# Varying an antibody against ribosomal protein bL17

The starting design is an antibody Fv that sits across the strands and neighbouring helix and loop residues of its target, large ribosomal subunit protein bL17 from Ureaplasma parvum serovar 3.

Target: MSYINKPGKTRAWRKMVSRQQVSDVISHGSIVTTKTKAKESQRHVDHLITLAKKNTLASRRAAAAILLGTNQHSADDLLRKLFNELGPKYANRAGGYTRVIKLGNRPGDNTEEAVLQLV

Starting design: VH: EVQLVQSGAEVKKPGSSVKVSCKASGYTFTSYFMHWVRQAPGQGLEWIGEIEPKGGVINYNQKFKDRATLTVDKSTSTAYMELSSLRSEDTAVYYCARGGPDKENPQVMAIWGQGTLVTVSS VL: DIQMTQSPSSVSASVGDRVTITCKASQGIYNLLAWYQQKPGKSPKLLIYATKNLQSGVPSRFSDSGSGTDFTLTISSLQPEDFATYFCQQILRPPSTFGGGTKVEIK

Modelled complex:
């Protein structure tokens, strides 16, 4: 998962950061990050939920390729949560499975922070 | 004027069920989560759960997930909370409350119903 | 689940007094806290949400402060209509949880 090809950063690095953030949202229900990263990760969390709603072997493999372990859950635990809990929860919702809540600027560098969370 | 009007007080026996209604008016019913909160006599506030009228997403307090059922009727702009297997400790005032906009502070409860007293006694 | 601990459980005060109520979250909730006022026999009434956002129609003598886990509600000069029970609520995520309440009584 790579959105932006900036000088000095690799596609692989951006992909790994994004994977950890989306895994943290599935695991904990919410994360705090910069507003920009929250918006980026929002698309990927919504994609994971869409895969869960499809619930095919292919969609499970695609989700497994994205998810990482977190401090609370193994990658297998997250895969089970995604398909057994979150997929059914959003079965009747057409899209937008997450929200971004603004927190204001963090001290020191004025970077806008936000909460990315499951609906 | 935004209003939430709840059904009247009920007296129930242990083991039975109760279904409290909450009729919304004065706003777009499908744009906001509806919350259910109860308050036992002399006690604090306890969140039961929330329901999204449009997409059907429901979040329950784990304590109530096996006994509570939240539903809506979009055609009448009415939310319902059903609690089964009633016990005496379920005696409380049950409130519906409208949450904030989905994309902002959805847990903030600016508009509350008047409350419905449910008394569970033999 | 995020637990909210509110203190004191009650306070006796006179009209004109400054009253401070505290609320502590079991984990960080940033600025995502709401305060409610409840009078006997009435529904809760929202006062402040997401720290410093005063609800329309709420007098300016009500203010709050805090971030992370420790929050306060302040009534700068208590009025007769302010004798009530006050609750905090974390508004970060479900399950929504409330403090145990603080009853403000006439001295």
């Amino acid at each position: 998962m790579s959105y932006i090809n900036k000088p000095g950063k690799t596609r692989a690095w951006r992909k790994m950061v994004s994977r950890q953030q989306v895994s943290d949202v599935i695991s904990h229900g919410s994360i705090v990050t910069t507003k920009t990263k929250a918006k980026e990760s929002q698309r990927h969390v919504d994609h994971l939920i869409t895969l869960a709603k499809k619930n095919t072997l292919a969609s499970r493999r695609a989700a497994a390729a994205i998810l990482l372990g977190t401090n609370q859950h193994s990658a297998d635990d997250l895969l089970r949560k995604l398909f057994n809990e979150l997929g059914p929860k959003y079965a009747n919702r057409a899209g937008g499975y997450t929200r971004v809540i603004k927190l204001g600027n963090r001290p020191g560098d004025n970077t806008e922070e936000a909460v990315l969370q499951l609906v | 004027e935004v209003q939430l009007v709840q059904s009247g007080a009920e007296v129930k026996k242990p083991g039975s069920s109760v279904k409290v209604s909450c009729k919304a008016s004065g706003y777009t019913f499908t744009s906001y989560f509806m919350h259910w909160v109860r308050q036992a006599p002399g006690q604090g506030l306890e969140w039961i759960g929330e329901i999204e009228p449009k997409g059907g997403v429901i979040n329950y307090n784990q304590k109530f997930k096996d006994r509570a059922t939240l539903t809506v009727d979009k055609s009448t702009s009415t939310a319902y909370m059903e609690l089964s297997s009633l016990r005496s400790e379920d005696t409380a005032v049950y409130y519906c409350a409208r949450g904030g906009p989905d994309k902002e502070n959805p847990q903030v409860m600016a508009i509350w119903g008047q409350g419905t007293l449910v008394t569970v006694s033999s | 689940d995020i637990q909210m601990t509110q203190s004191p459980s009650s306070v006796s005060a006179s009209v004109g007094d400054r009253v401070t109520i505290t609320c502590k979250a079991s984990q960080g909730i940033y600025n995502l806290l709401a305060w409610y006022q409840q009078k006997p026999g009435k529904s809760p009434k929202l006062l402040i949400y997401a720290t410093k956002n005063l609800q329309s129609g709420v007098p300016s003598r009500f203010s709050d402060s805090g971030s992370g886990t420790d929050f306060t509600l302040t009534i700068s000069s208590l009025q007769p209509e302010d004798f009530a029970t006050y609750f905090c609520q974390q508004i970060l995520r479900p399950p929504s949880t409330f403090g145990g309440g603080t009853k403000v009584e006439i001295k």

Binder residues carry H: (heavy) or L: (light), and unprefixed residues belong to the target. Numbering is sequential along each chain. All structures and outcomes are computed, and none is confirmed by experiment.

On the heavy side, H:Glu52 forms a salt bridge with target Arg93, and H:Asp102 pairs with both Arg93 and Arg99. H:Phe33 rests on Val119, H:Val57 on Tyr90 and H:Pro106 on Arg99, while H:Asn59 hydrogen-bonds to Lys89. L:Tyr30, L:Leu32 and L:Leu92 cover a hydrophobic patch of Val32, Leu103 and Val115.

Each variant is compared with the parent sequence, the best design so far. Its replacements are kept only where stated.

## H:E104D + L:R93E

H:Glu104 grazes Ile101, and L:Arg93 grazes Ser30 and Gln117. What follows from shortening the first and reversing the second's charge?

Prediction: The variant ranks lower. L:Glu93 no longer reaches Gln117, and H:Asp102 loses its bonds to Arg99. Either replacement could be responsible.

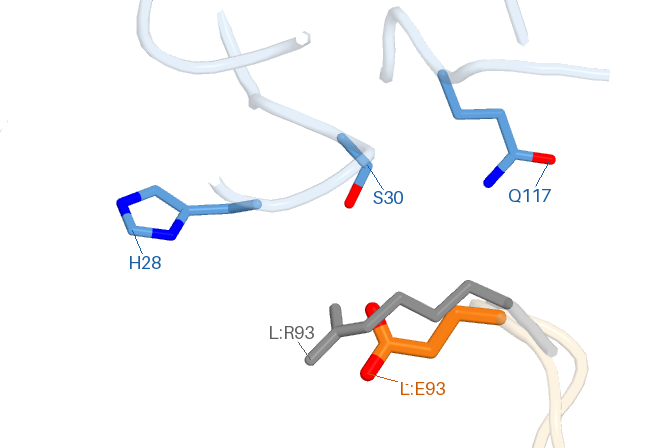
L:R93E near target His28, Ser30 and Gln117, with the old side chain gray, the new one orange and target residues blue. Each close-up shows one of several predicted models, with close polar atoms joined by dashes; the text counts only contacts that most of the models share.

## H:G55A

H:Gly55, in CDR-H2, lightly touches target Asn92 and Arg93. What does an added methyl group do?

Prediction: It is expected to hurt. The alanine settles against target Arg93, while H:Asp102 lets go of Arg99. The added bulk may disturb the arrangement around these arginines.

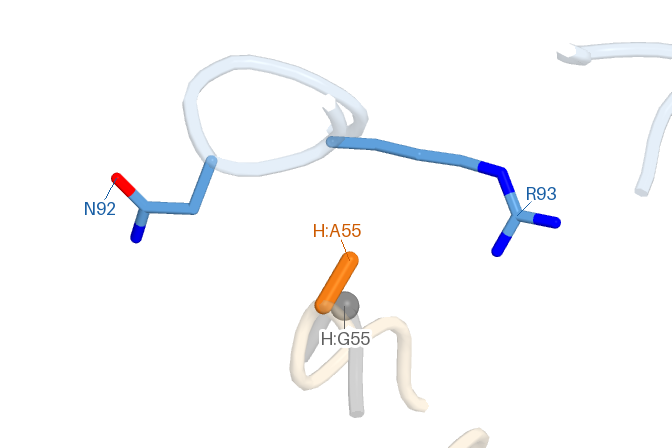
H:G55A beside target Asn92 and Arg93.

## H:V57Y + H:N59E + H:E104F

H:Val57 contacts Tyr90, H:Asn59 bonds to Lys89, and H:Glu104 skims Ile101. How do two aromatic rings and a relocated acid fare?

Prediction: The ranking is about the same. In a shifted pose, H:Tyr57 hydrogen-bonds to Arg99 and H:Phe104 lies against Lys35, Val100 and Lys102. H:Glu59 has no steady partner and H:Glu52 loses its salt bridge, so gains and losses may cancel.

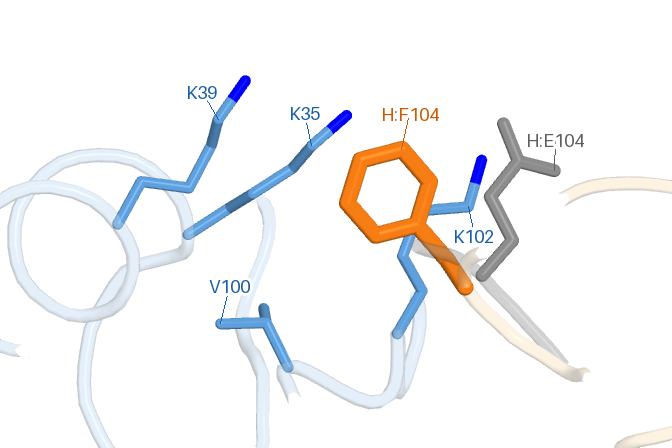
H:E104F among target Lys35, Lys39, Val100 and Lys102, with the old binder overlaid on the new pose.

## L:Y30A + L:L32M

In CDR-L1, L:Tyr30 covers Val32 and Leu103, and L:Leu32 also meets Leu103. What if they become alanine and methionine?

Prediction: Predicted affinity hardly changes. Both new residues still contact Leu103, and L:Arg93 gains a hydrogen bond to Ser30. The tyrosine ring seems dispensable in this combination.

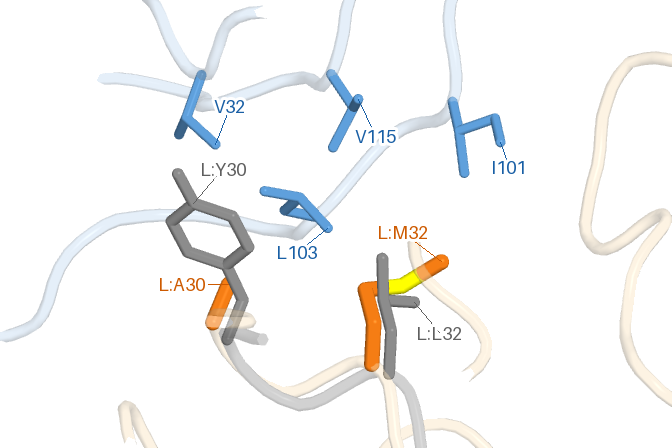
L:Y30A + L:L32M with target Val32, Ile101, Leu103 and Val115.

## H:F33Y + H:K103P

H:Phe33, in CDR-H1, rests on Val119, while H:Lys103, in CDR-H3, brushes Val100. What do an extra hydroxyl and a rigid proline bring?

Prediction: The variant ranks about level with the parent sequence. H:Tyr33 only grazes Arg99, and the proline has no stable contact. The pose shifts, and a salt bridge from H:Glu50 to Arg99 may offset the one H:Glu52 loses.

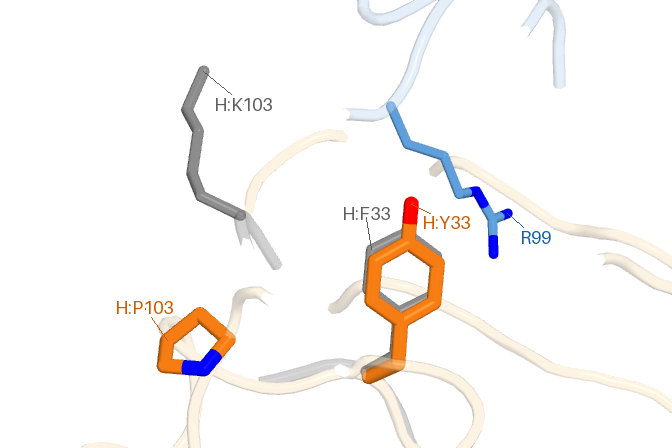
H:F33Y + H:K103P with target Arg99, the old binder overlaid on the new pose.

## H:F33Y + H:D102G + L:N31G

H:Phe33 meets Val119, H:Asp102 pairs with target Arg93 and Arg99, and L:Asn31 skims Leu103. How do a tyrosine and two glycines compare?

Prediction: The modelled interface deteriorates sharply. Neither glycine holds a contact. Losing the acid between two arginines is a plausible cause, though the variant does not isolate it.

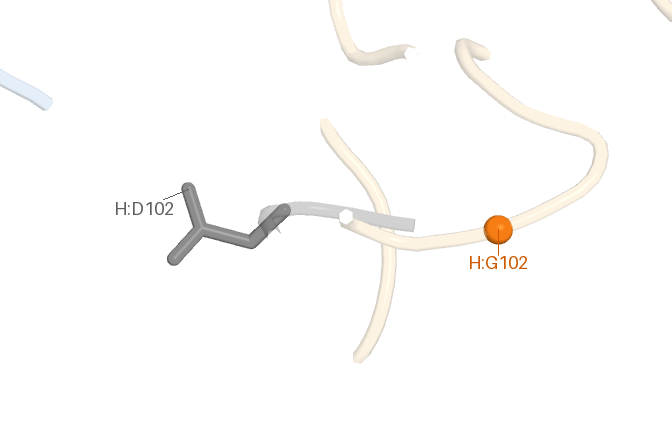
H:D102G, the old binder overlaid on the new pose, with no target residue near enough to draw.

## H:E52W + H:P106Y + L:Y30L

H:Glu52 pairs with target Arg93, H:Pro106 leans on Arg99, and L:Tyr30 covers Val32 and Leu103. What happens with tryptophan, tyrosine and leucine in their places?

Prediction: By the model, this variant is far less likely to bind. It cannot be placed reliably, so contacts offer no explanation. Trading a salt bridge for a bulky ring may contribute.

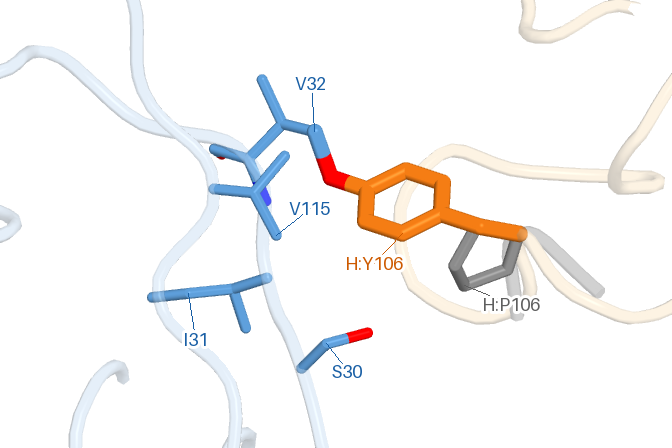
H:P106Y with target Ser30, Ile31, Val32 and Val115, the old binder overlaid on the new pose.

## H:G56D

H:Gly56, in CDR-H2, has no steady target contact. Does an acid here matter?

Prediction: The expected effect is neutral. H:Asp56 just reaches Lys89 and Asn92. H:Asp102 again loses its bonds to Arg99, so that loss need not lower the ranking.

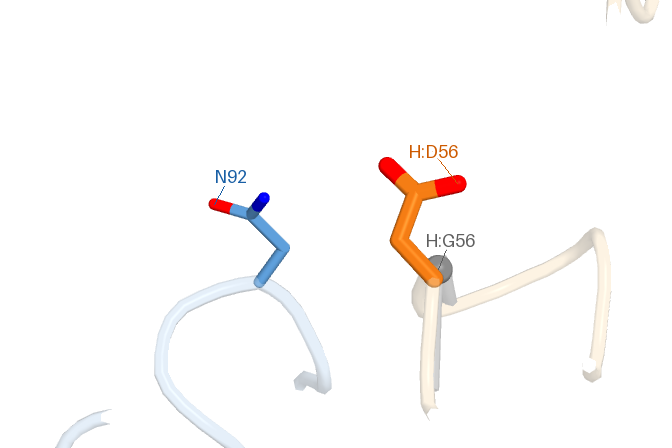
H:G56D near target Asn92.

## H:G55A + H:K103E

H:Gly55 lies at the edge of target Asn92 and Arg93, and H:Lys103 brushes Val100. What does the alanine do alongside a charge reversal?

Prediction: Predicted affinity is higher, and this becomes the parent sequence. The pose shifts: H:Glu103 forms a salt bridge with Lys39, H:Glu50 and H:Phe33 engage Arg99, and H:Ala55 has no steady contact. Since the alanine alone ranks lower, the glutamate probably drives the gain by suiting this basic surface.

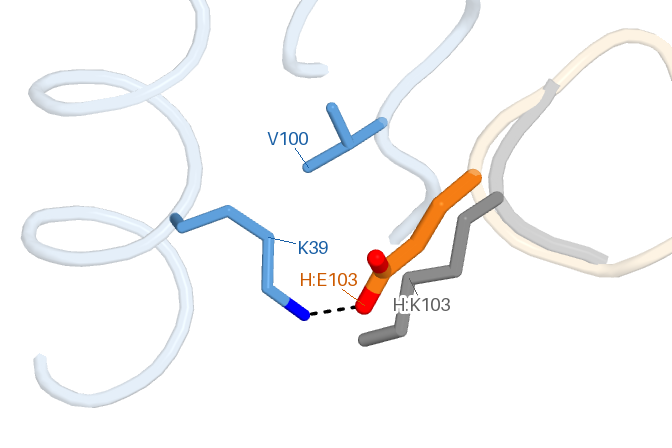
H:K103E with target Lys39 and Val100, the old binder overlaid on the new pose.

## H:N59D + L:L92F

H:Asn59 now hydrogen-bonds to target Arg93. L:Leu92, in CDR-L3, contacts Val115 and bonds to Gln117 through its backbone. What do an acid and a ring change?

Prediction: The ranking scarcely moves. H:Asp59 pairs with target Arg93 and Arg99, but H:Ile58 loses a backbone bond to the former. L:Phe92 keeps the leucine's contacts. Extra salt bridges do not guarantee a gain.

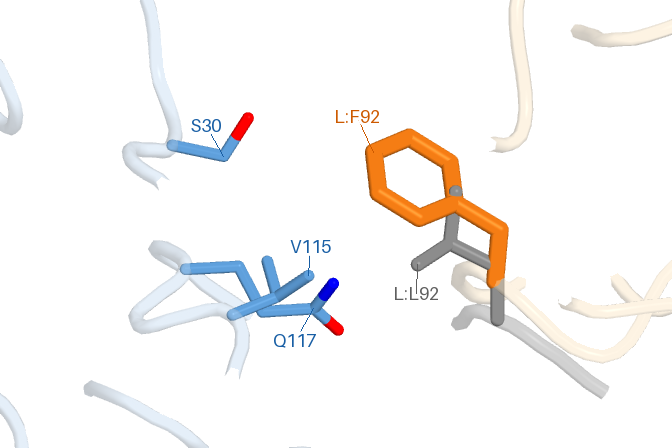
L:L92F with target Ser30, Val115 and Gln117.

## H:E104D

H:Glu104 now shares a backbone hydrogen bond with Lys102. What if its side chain is one carbon shorter?

Prediction: Predicted affinity stays similar. H:Asp104 keeps that bond and pairs with Lys35, while H:Glu103 loses Lys39. One salt bridge may simply substitute for another.

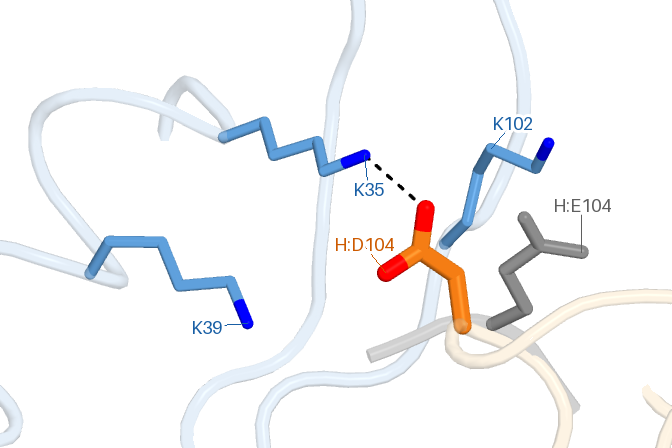
H:E104D with target Lys35, Lys39 and Lys102.

## H:E103M

H:Glu103 lies against Lys39 in a salt bridge. How does uncharged methionine compare?

Prediction: It ranks far lower. The methionine finds no steady partner, and the pose shifts, restoring some starting contacts. The acid probably helps support the parent's pose, although the previous variant suggests the Lys39 bridge is replaceable.

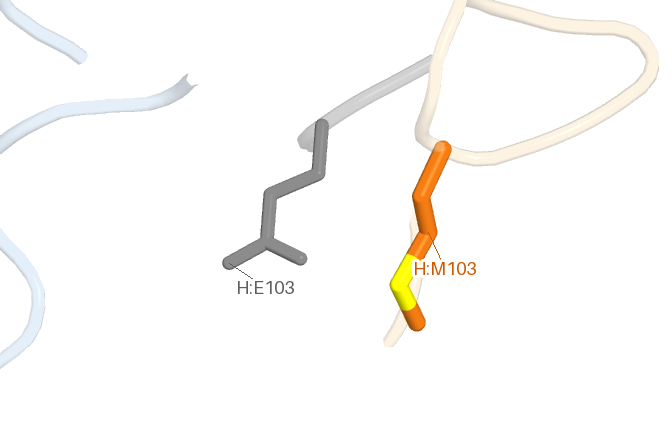
H:E103M, the old binder overlaid on the new pose, with no target residue within drawing range.

## H:E104D + H:P106Y

In CDR-H3, H:Glu104 bonds to the Lys102 backbone and H:Pro106 rests on Ile101. What comes of combining the shorter acid with tyrosine?

Prediction: The pair is expected to hurt greatly. H:Asp104 pairs with Lys35, Lys39 and Lys102, and H:Tyr106 bonds to Arg99, but H:Phe33 leaves Arg99, and H:Ile58 and H:Asn59 release target Arg93. As H:E104D alone is neutral, the tyrosine probably fits poorly in this setting.

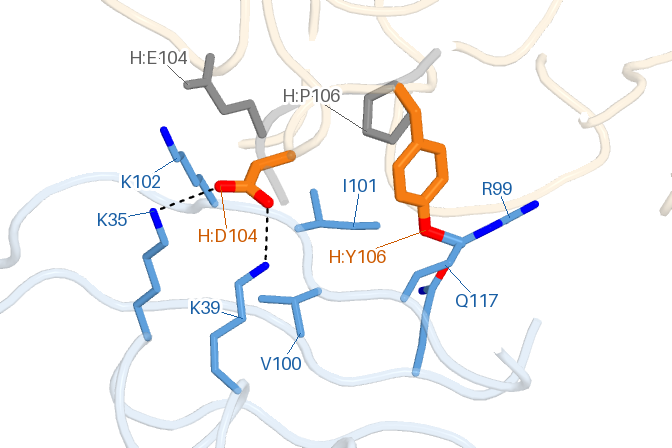
H:E104D + H:P106Y with target Lys35, Lys39, Arg99, Ile101 and Lys102.

## H:F33W + L:R93E

H:Phe33 lies against Arg99, and L:Arg93 grazes Gln117. What do a larger ring and a reversed charge do?

Prediction: Predicted affinity is lower. H:Trp33 makes only glancing contact with Arg99, and H:Asn59 loses its bond to target Arg93. Both variants containing L:R93E rank lower, but neither tests it alone.

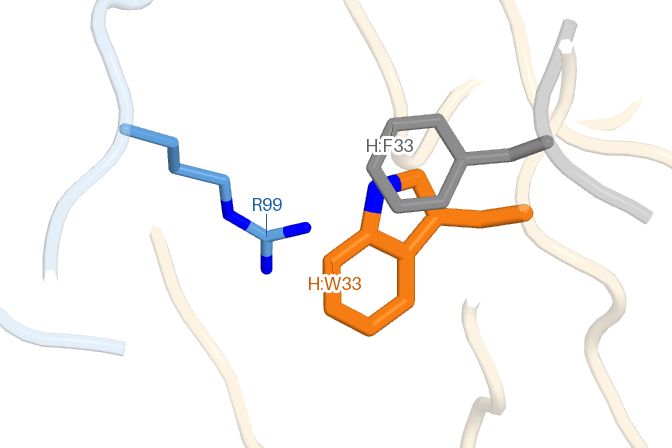
H:F33W beside target Arg99.

## L:L92I

L:Leu92 touches Val115 and makes a backbone bond to Gln117. Does its isomer behave differently?

Prediction: The modelled interface deteriorates markedly. Isoleucine keeps both contacts, yet the pose shifts and H:Phe33 and H:Glu50 lose Arg99. Local contacts do not explain the result. Branching next to the backbone, absent in leucine and phenylalanine, may be unwelcome.

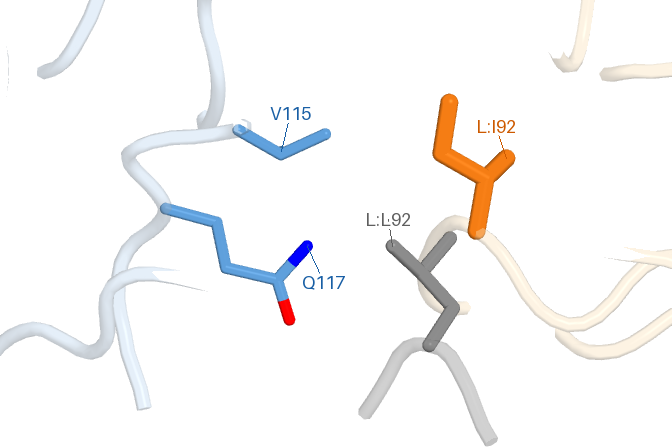
L:L92I with target Val115 and Gln117.

## L:P94R

L:Pro94, in CDR-L3, sits against Arg99. What happens when it too becomes arginine?

Prediction: The variant ranks higher and becomes the parent sequence. L:Arg94 hydrogen-bonds to the Leu118 backbone, which may outweigh repulsion from nearby Arg99. The pose shifts, returning H:Phe33 to Val119 and H:Glu52 to target Arg93. Similar shifts accompany H:E103M and L:L92I, so the new bond is a likelier explanation than the movement.

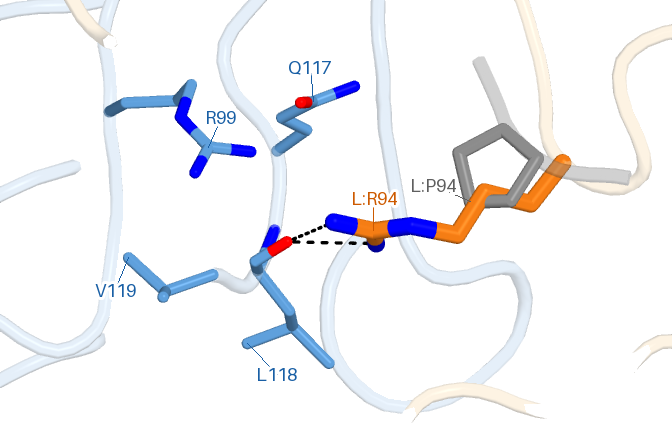
L:P94R with target Arg99, Gln117, Leu118 and Val119, the old binder overlaid on the new pose.

## H:E104D + H:P106Y + L:Q55H

H:Glu104 now skims Ile101, H:Pro106 contacts Arg99 and Ile101, and L:Gln55, in CDR-L2, has no steady contact. How do aspartate, tyrosine and histidine fare here?

Prediction: They are expected to help slightly and are kept. H:Asp104 bonds to the Lys102 backbone, H:Tyr106 bonds to Arg99 and Gln117, and L:His55 finds no steady partner. The pose adopted with L:Arg94 may accommodate the previously costly heavy-chain pair, though a contribution from the histidine cannot be excluded.

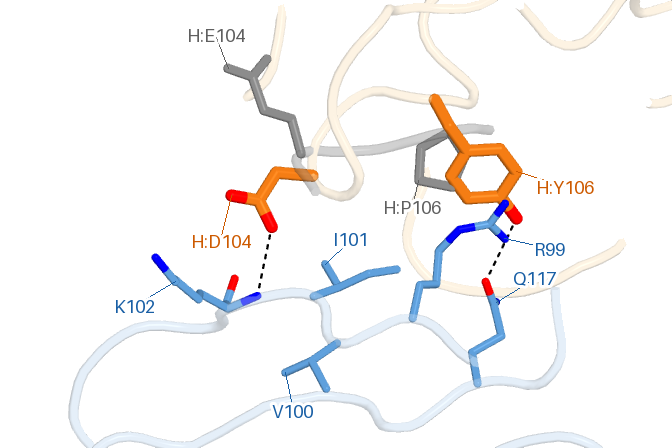
H:E104D + H:P106Y with target Arg99, Val100, Ile101, Lys102 and Gln117.

## H:G55A + H:K103E + H:E104D + H:P106Y + L:Q55H + L:P94R

These replacements together give the best design, which ranks far higher than the start and has a confidently predicted interface.

Final design: VH: EVQLVQSGAEVKKPGSSVKVSCKASGYTFTSYFMHWVRQAPGQGLEWIGEIEPKAGVINYNQKFKDRATLTVDKSTSTAYMELSSLRSEDTAVYYCARGGPDEDNYQVMAIWGQGTLVTVSS VL: DIQMTQSPSSVSASVGDRVTITCKASQGIYNLLAWYQQKPGKSPKLLIYATKNLHSGVPSRFSDSGSGTDFTLTISSLQPEDFATYFCQQILRRPSTFGGGTKVEIK

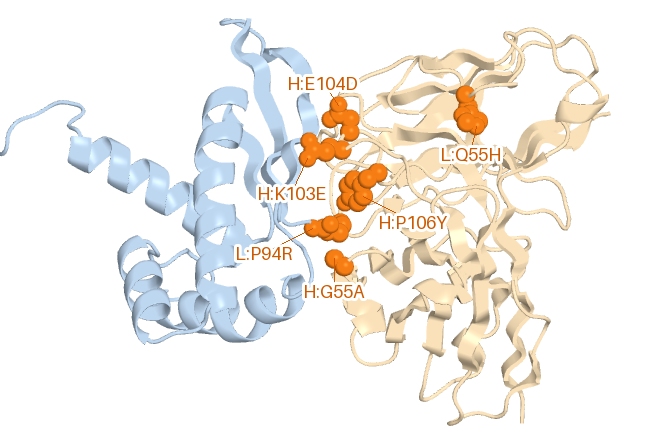
The whole final complex, with the target pale blue, the binder pale orange and side chains that differ from the start as orange spheres.

The predictions favor acidic and hydrogen-bonding heavy-chain residues against this basic target. H:Glu52 pairs with target Arg93, H:Asn59 bonds to Lys89, H:Glu103 lies against Arg99, and H:Asp104 bonds to the Lys102 backbone. Charge is not the whole story: they also favor L:Arg94, which reaches the Leu118 backbone, and H:Tyr106 appears in a higher-ranking variant only with that arginine present.

Hydrophobic contacts complete the modelled interface, with H:Phe33 and H:Val57 on Val119, H:Val57 also on Tyr90, and L:Tyr30 and L:Leu32 on Leu103, where other nonpolar side chains are tolerated.

The predictions argue against isoleucine at L:92, methionine at H:103 and H:G55A on its own. H:D102G, H:E52W, H:F33W and L:R93E are also suspect, though seen only in combinations. Because the pose can shift, each preference is best trusted in the parent sequence where it appears.